Minibinder substitutions against a Uma2 family endonuclease

The target was a Uma2 family endonuclease from Carboxydocella.

Target sequence: MDQQQEKLYTVQDYLDLDEGARVELIGGRFYAMVPAPSRQHQKIIGKLFLNLGNYLTKKGGPCEVYLSPFDVYLSEYDVVQPDLTVICDPAKLSKRGCEGAPDLIIEVVSPSNAAMDYVKKLHLYHQFKVKEYWIVNPQSRKLTRYLLNEDYQYGEPEVYTGGTITFSLFPDLAINLEELFDE

Starting binder: MGRNFLDAMVDGDAVAYWKFLKLAREALERSSGGSLSEEEEDRRLMEMLDAFEELFRRIREDPELREEFRKLSDEEQFERFLEFYRERYQ

Predicted starting complex, target first:
């Protein structure tokens, strides 16, 4: 039995899937997405979306924010649907989603057998130079943030458990973590 | 404190994700002598992570294996993942 798979699936294979398929393509392999997020997951993403959406509408400019499902095509072998995506380069927006790396990705995790999915995504977003990546854990009430440094590498992540944080992408926009995690 | 690497990853500790990935990259650099192209490094790293994912699944499905792993230090746990990869891809 061959332990190394030779066939890699592509974006075209992803596009050929049945309409109801809920998968991501990472490194040429399909990964099933969870069927439905929890109530708290939805609340957190909703609060972030409202905060960013209101800010962007008032500020103007090219940045847009999107919720899953929303395709992000990073390469011929990589298509993801982050919980929340901010794109500031209009040339990357197409009818099918985002073409190339977004400026900000936010994902809400839960304790599960999906830990390795997030390790792979962390690698993927580093590889394609996503400027700002947040992993939000509602159970532990922790927000972990990765930022590209001057060498285009993610350094040691920042961890927040309370108080006010600002988006690196939008330094005049702040969120309060107690309010974010409030049920 | 007493929460090990594997348990932190299961609990959604993103710092543990970063540390795990960093260790995988370092292991790849050691085995290759730093000679791989960026594209080859990315492909090889994804292969390592695929193997690690399989071992991670086995640990979660087998209580005796999970208990064995919990007795290991973080470094020993990672070496077991790396050993598992080497058996499948080398």
């Amino acid at each position: 039995m061959d332990q190394q798979q030779e066939k890699l699936y592509t974006v075209q294979d992803y596009l050929d899937l049945d309409e109801g398929a809920r998968v991501e393509l990472i490194g040429g392999r399909f990964y099933a997405m969870v069927p439905a997020p929890s109530r708290q997951h939805q609340k957190i993403i909703g609060k972030l979306f409202l905060n960013l959406g209101n800010y962007l509408t008032k500020k103007g400019g090219p940045c847009e924010v999107y919720l899953s499902p929303f395709d992000v095509y990073l390469s011929e072998y990589d298509v993801v649907q982050p919980d929340l995506t901010v794109i500031c380069d209009p040339a990357k927006l197409s009818k099918r989603g985002c073409e190339g790396a977004p400026d900000l990705i936010i994902e809400v995790v839960s304790p599960s057998n999906a830990a390795m999915d997030y390790v792979k995504k962390l690698h993927l977003y580093h590889q394609f130079k996503v400027k700002e990546y947040w992993i939000v854990n509602p159970q532990s009430r922790k927000l972990t943030r990765y930022l590209l440094n001057e060498d285009y590498q993610y350094g040691e992540p920042e961890v927040y458990t309370g108080g006010t944080i600002t988006f690196s992408l939008f330094p005049d926009l702040a969120i309060n973590l107690e309010e974010l995690f409030d049920e | 404190m007493g929460r090990n690497f594997l348990d932190a990853m299961v609990d959604g500790d993103a710092v543990a994700y970063w540390k795990f990935l960093k260790l995988a990259r370092e292991a790849l650099e050691r085995s290759s002598g730093g000679s791989l192209s960026e594209e080859e490094e990315d492909r090889r790293l994804m292969e390592m992570l695929d193997a690690f994912e399989e071992l991670f699944r086995r640990i979660r499905e087998d209580p005796e294996l999970r208990e064995e792993f919990r007795k290991l230090s973080d470094e020993e746990q990672f070496e077991r993942f790396l050993e598992f990869y080497r058996e499948r891809y080398q």

All structures and binding outcomes described here were computed rather than measured.

1. D42→N removed the charge from a binder helix 3 residue that lay against target H123 and Q127 and hydrogen-bonded to the latter. The mutant was a poorer predicted binder than the start, which remained the working design. The asparagine bonded to H123 instead, and binder W18 and F20 lost some packing, either of which may have contributed.

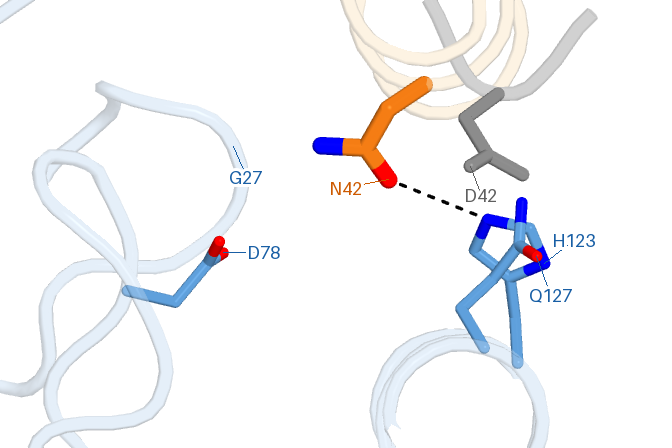
D42→N near target H123 and Q127, with the old side chain gray, the new one orange and target residues blue. Here and below, any dashes link polar atoms that lie close in one sampled model; the description keeps to bonds found in a majority of the models.

2. L21→Q changed a helix 2 leucine nestled among target V119, L122 and H123. It was computed to be strongly unfavorable. The glutamine made no lasting contact, suggesting that a polar amide could not replace leucine on this largely nonpolar patch.

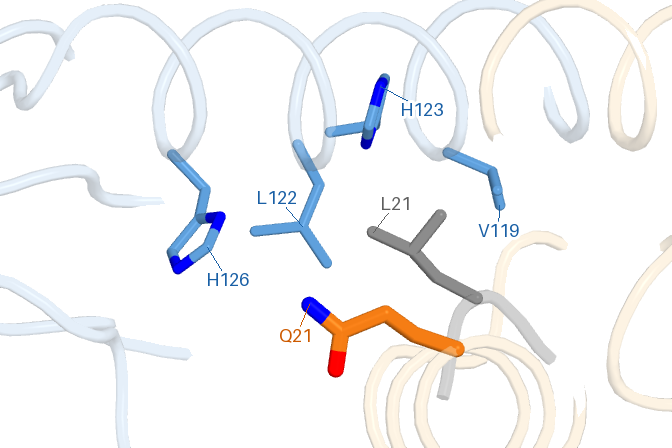
L21→Q beside target V119, L122, H123 and H126.

3. Y17→I + W18→Y altered neighboring aromatics in helix 2. Y17 had touched target A115, Y118, V119 and I135, while W18 covered target L122, Y146 and G155 through P157 and hydrogen-bonded to the G155 backbone. The pair underperformed in silico. I17 retained only Y118 and V119, Y18 kept the packing without the hydrogen bond, and binder G12 lost its backbone bond to target N137. Neither substitution could be blamed individually.

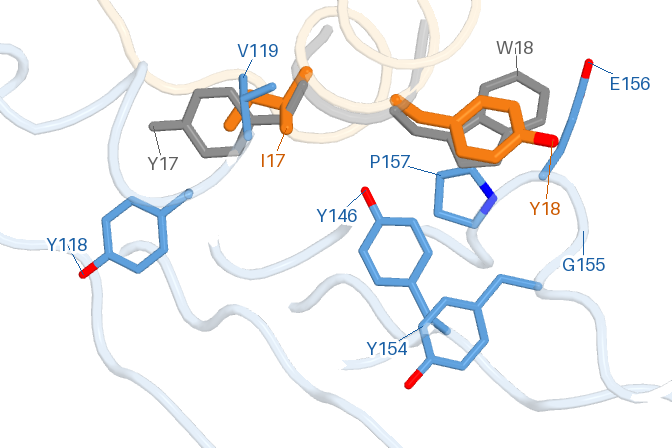
Y17→I + W18→Y with target Y118, V119, Y146 and P157.

4. A14→Y enlarged a helix 2 residue that touched target I135 and T144 and bonded through its backbone to target Y146. The substitution was expected to hurt considerably. The ring added contacts with target V109 and Y118, but binder D11 and G12 lost their backbone bonds to target N137. Its bulk probably displaced the adjoining loop.

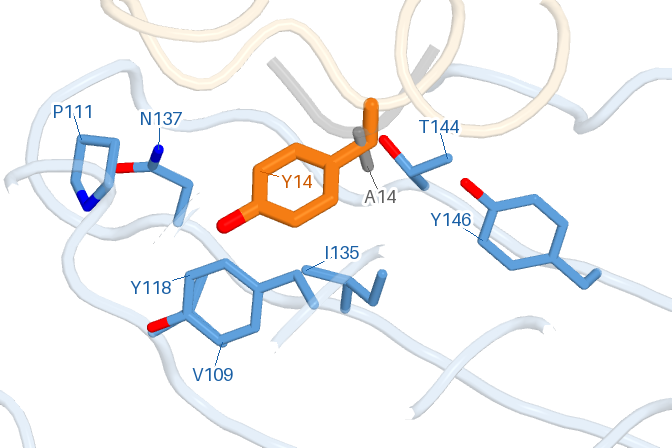
A14→Y among target V109, Y118, I135, N137 and T144.

5. A14→G removed the methyl group that met target I135 and T144. This mutant outperformed the start in silico and became the working design. Glycine gave up that packing but preserved the backbone bond to target Y146. The contacts did not explain the gain, although both substitutions at position 14 were consistent with a cramped site.

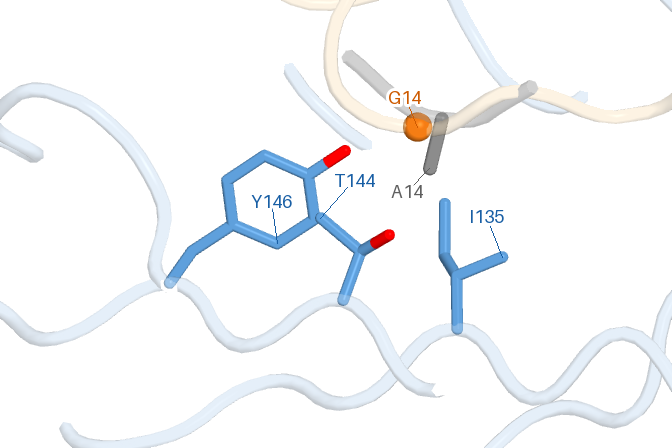
A14→G beside target I135, T144 and Y146.

6. M9→L + G12→I + D42→N spanned helix 1, the following loop and helix 3. On the target, M9 had grazed A115, M116 and V119, G12 had made a backbone bond to N137, and D42 had engaged H123 and Q127. The result was a much poorer predicted binder than the working design. I12 reached target V109 and Y118, but L9 only brushed A115 and N42 lacked the Q127 hydrogen bond. No single cause was evident.

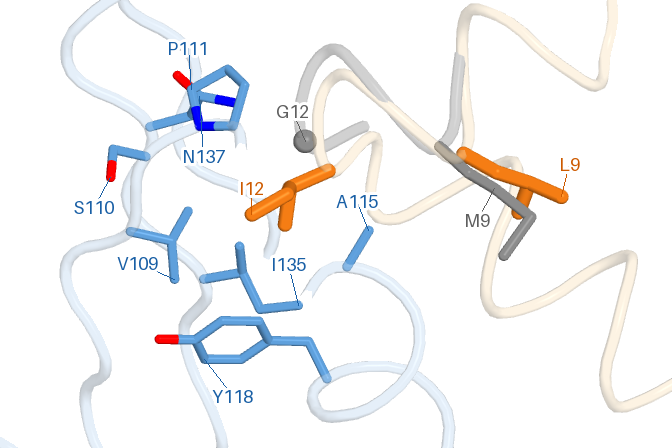
M9→L + G12→I near target V109, A115, Y118 and N137.

7. R25→S + R57→E replaced a helix 2 arginine hydrogen-bonded to target H126 and a helix 3 arginine with no persistent target partner. Predicted binding was essentially unchanged, and the pair was not kept. Neither new residue engaged the target, so the H126 bond appeared dispensable.

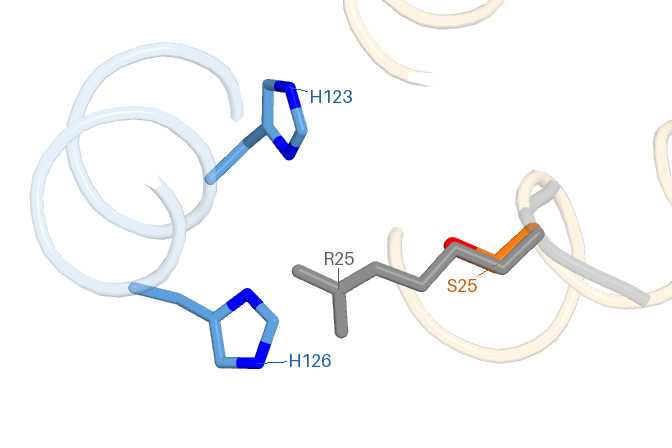
R25→S near target H123 and H126.

8. M46→Y put a ring in helix 3 where methionine had met target G27 and K120. It was computed to be neutral and was not retained. Tyrosine also reached target I26 and H123, but binder D42 lost packing, perhaps offsetting the broader coverage.

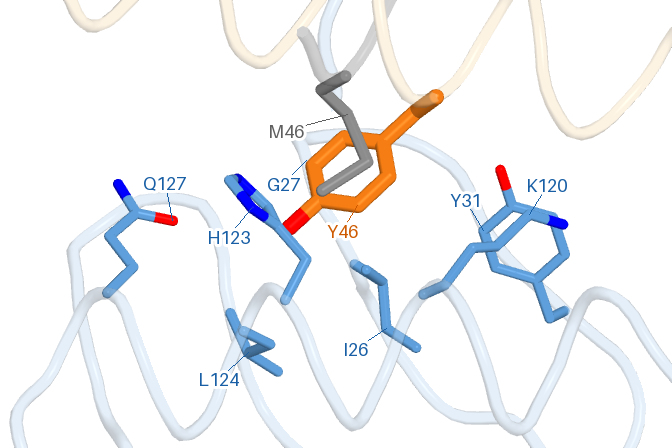
M46→Y among target I26, G27, K120 and H123.

9. R25→N + L45→K + F52→W changed residues that, respectively, bonded to target H126, leaned on target H123 and skimmed target M116. The mutant underperformed badly in silico. N25 let go of H126, while K45 and W52 kept their predecessors' contacts. A charge in place of the nonpolar L45 may have been costly, but that substitution was not isolated.

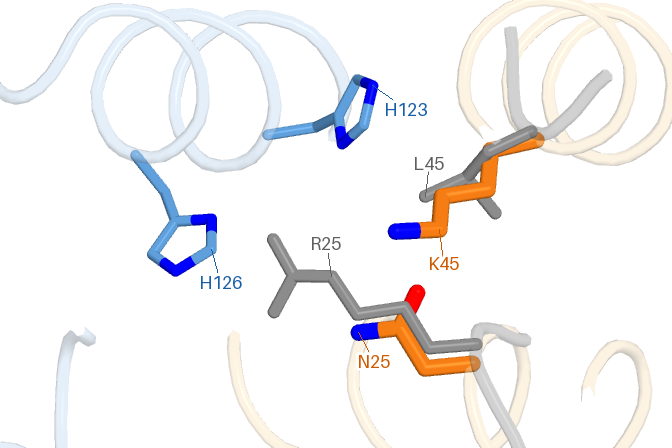
R25→N + L45→K beside target H123 and H126.

10. W18→Y + F20→Y + M46→P affected helices 2 and 3. W18 had covered the target patch around L122 and Y146, F20 had touched target M116 and V119, and M46 had met target G27 and K120. Together they were expected to hurt. Y18 lost L122 and the bond to target G155, Y20 lost V119, and P46 disengaged. Proline may also have distorted helix 3.

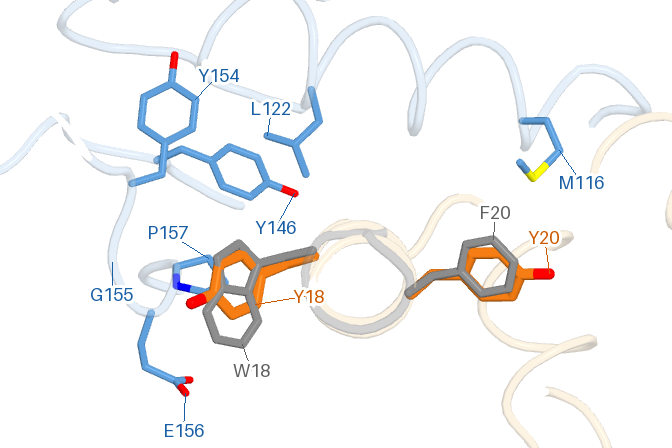
W18→Y + F20→Y with target M116, L122, Y146 and P157.

11. L49→F enlarged a helix 3 residue resting against target M116, V119 and K120. The mutant performed about as well as the working design in silico and was not adopted. Phenylalanine met the same partners, suggesting that the site accepted either hydrophobic shape.

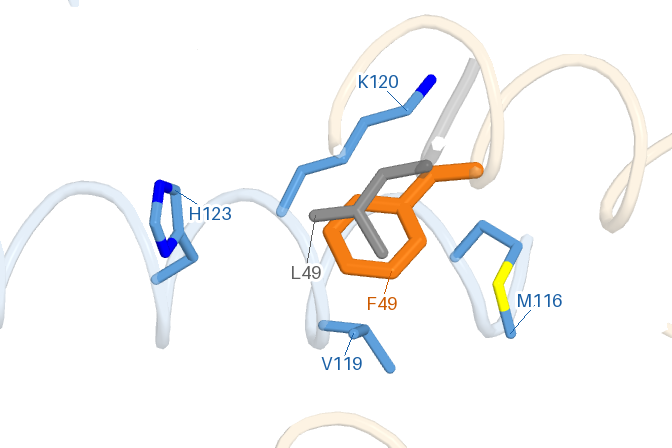
L49→F beside target M116, V119, K120 and H123.

12. D42→N, now on the G14 background, again altered the contact with target H123 and Q127. Predicted binding hardly moved, and aspartate stayed. Asparagine touched both residues without the Q127 hydrogen bond. Unlike in mutant 1, packing elsewhere survived, which may explain the milder outcome.

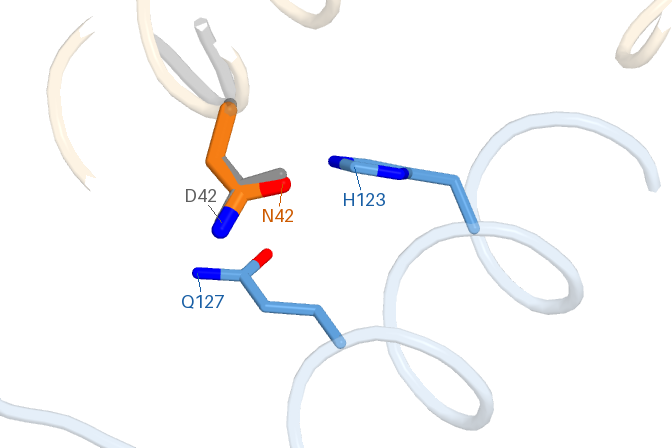
D42→N beside target H123 and Q127.

13. R88→K exchanged a helix 5 residue that had no stable contact with the target. The substitution was computed to be neutral and was set aside. Lysine likewise stayed unengaged, as might be expected of a conservative change outside the interface.

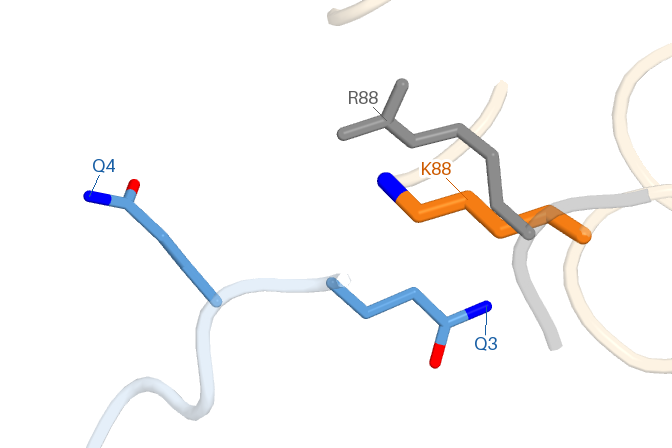
R88→K with target Q3 and Q4.

14. Y17→I + L49→F replaced the tyrosine touching target A115, Y118, V119 and I135 and the leucine touching target M116, V119 and K120. The mutant was a better predicted binder, and both substitutions joined G14 in the working design. I17 contacted target Y118, V119 and L122, while F49 extended to target H123. Since L49→F alone had been neutral, the gain probably required I17, perhaps because the pair fitted more closely around V119.

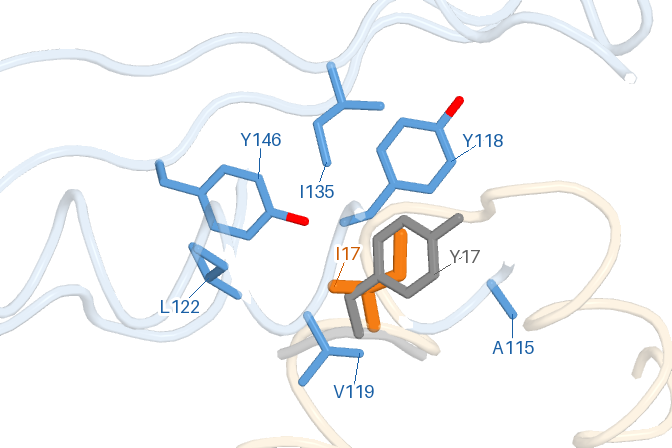
Y17→I among target A115, Y118, V119, L122 and I135.

15. G12→I + W18→Y + M46→Y changed the loop and helices 2 and 3. In the working design, G12 only skimmed target V109, I135 and N137, W18 held its patch and its bond to target G155, and M46 touched target I26 and made a backbone bond to target R29. The combination was computed to be favorable and was kept. I12 settled against target V109, N113, A114 and Y118 and restored the N137 backbone bond. Y18 preserved the packing without the G155 bond, and Y46 spread across target I26, G27, R29, K120 and H123. Wider coverage plausibly helped, but each substitution had earlier appeared in a neutral or poorer mutant, so context seemed important.

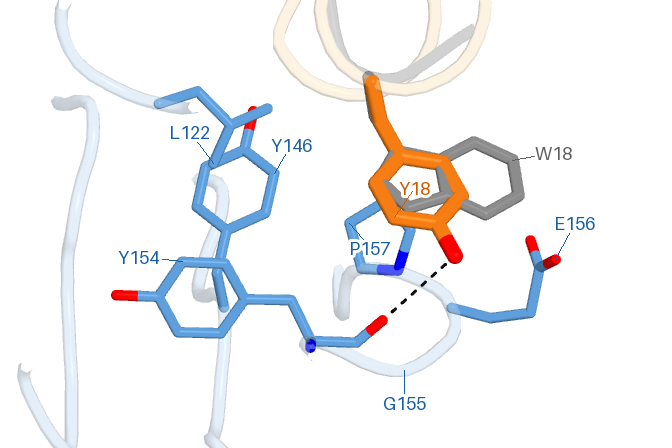
W18→Y beside target L122, Y146, G155, E156 and P157.

The best design overall was mutant 15, a far better predicted binder than the start, with a confidently modelled interface. It carried G12→I + A14→G + Y17→I + W18→Y + M46→Y + L49→F.

Final binder: MGRNFLDAMVDIDGVAIYKFLKLAREALERSSGGSLSEEEEDRRLYEMFDAFEELFRRIREDPELREEFRKLSDEEQFERFLEFYRERYQ

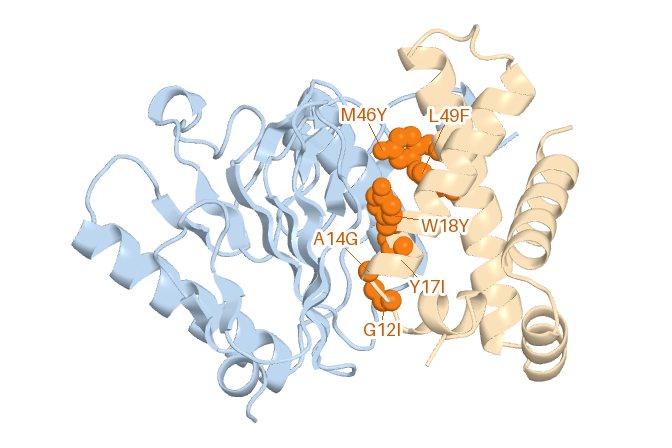
The final complex, with the target pale blue, the binder pale orange and side chains that differ from the start as orange spheres.

The predictions favored a hydrophobic binder face along target A115 through H123, built from aliphatic I17, L21 and L45 and aromatic F20 and F49. Around it, they favored a very small residue at binder position 14 and an aromatic at 18 against target Y146 and P157. In combination, they also favored a branched nonpolar residue at 12 near target V109 and Y118 and a tyrosine at 46 reaching target I26 and R29. Backbone bonds to target N137 and Y146 accompanied this packing, whereas individual hydrogen bonds from binder 18, 25 and 42 could be spared in some backgrounds. The clearest things to avoid were a polar residue at 21 and bulk at 14. Lysine at 45 and proline at 46 were also suspect, though tested only alongside other substitutions.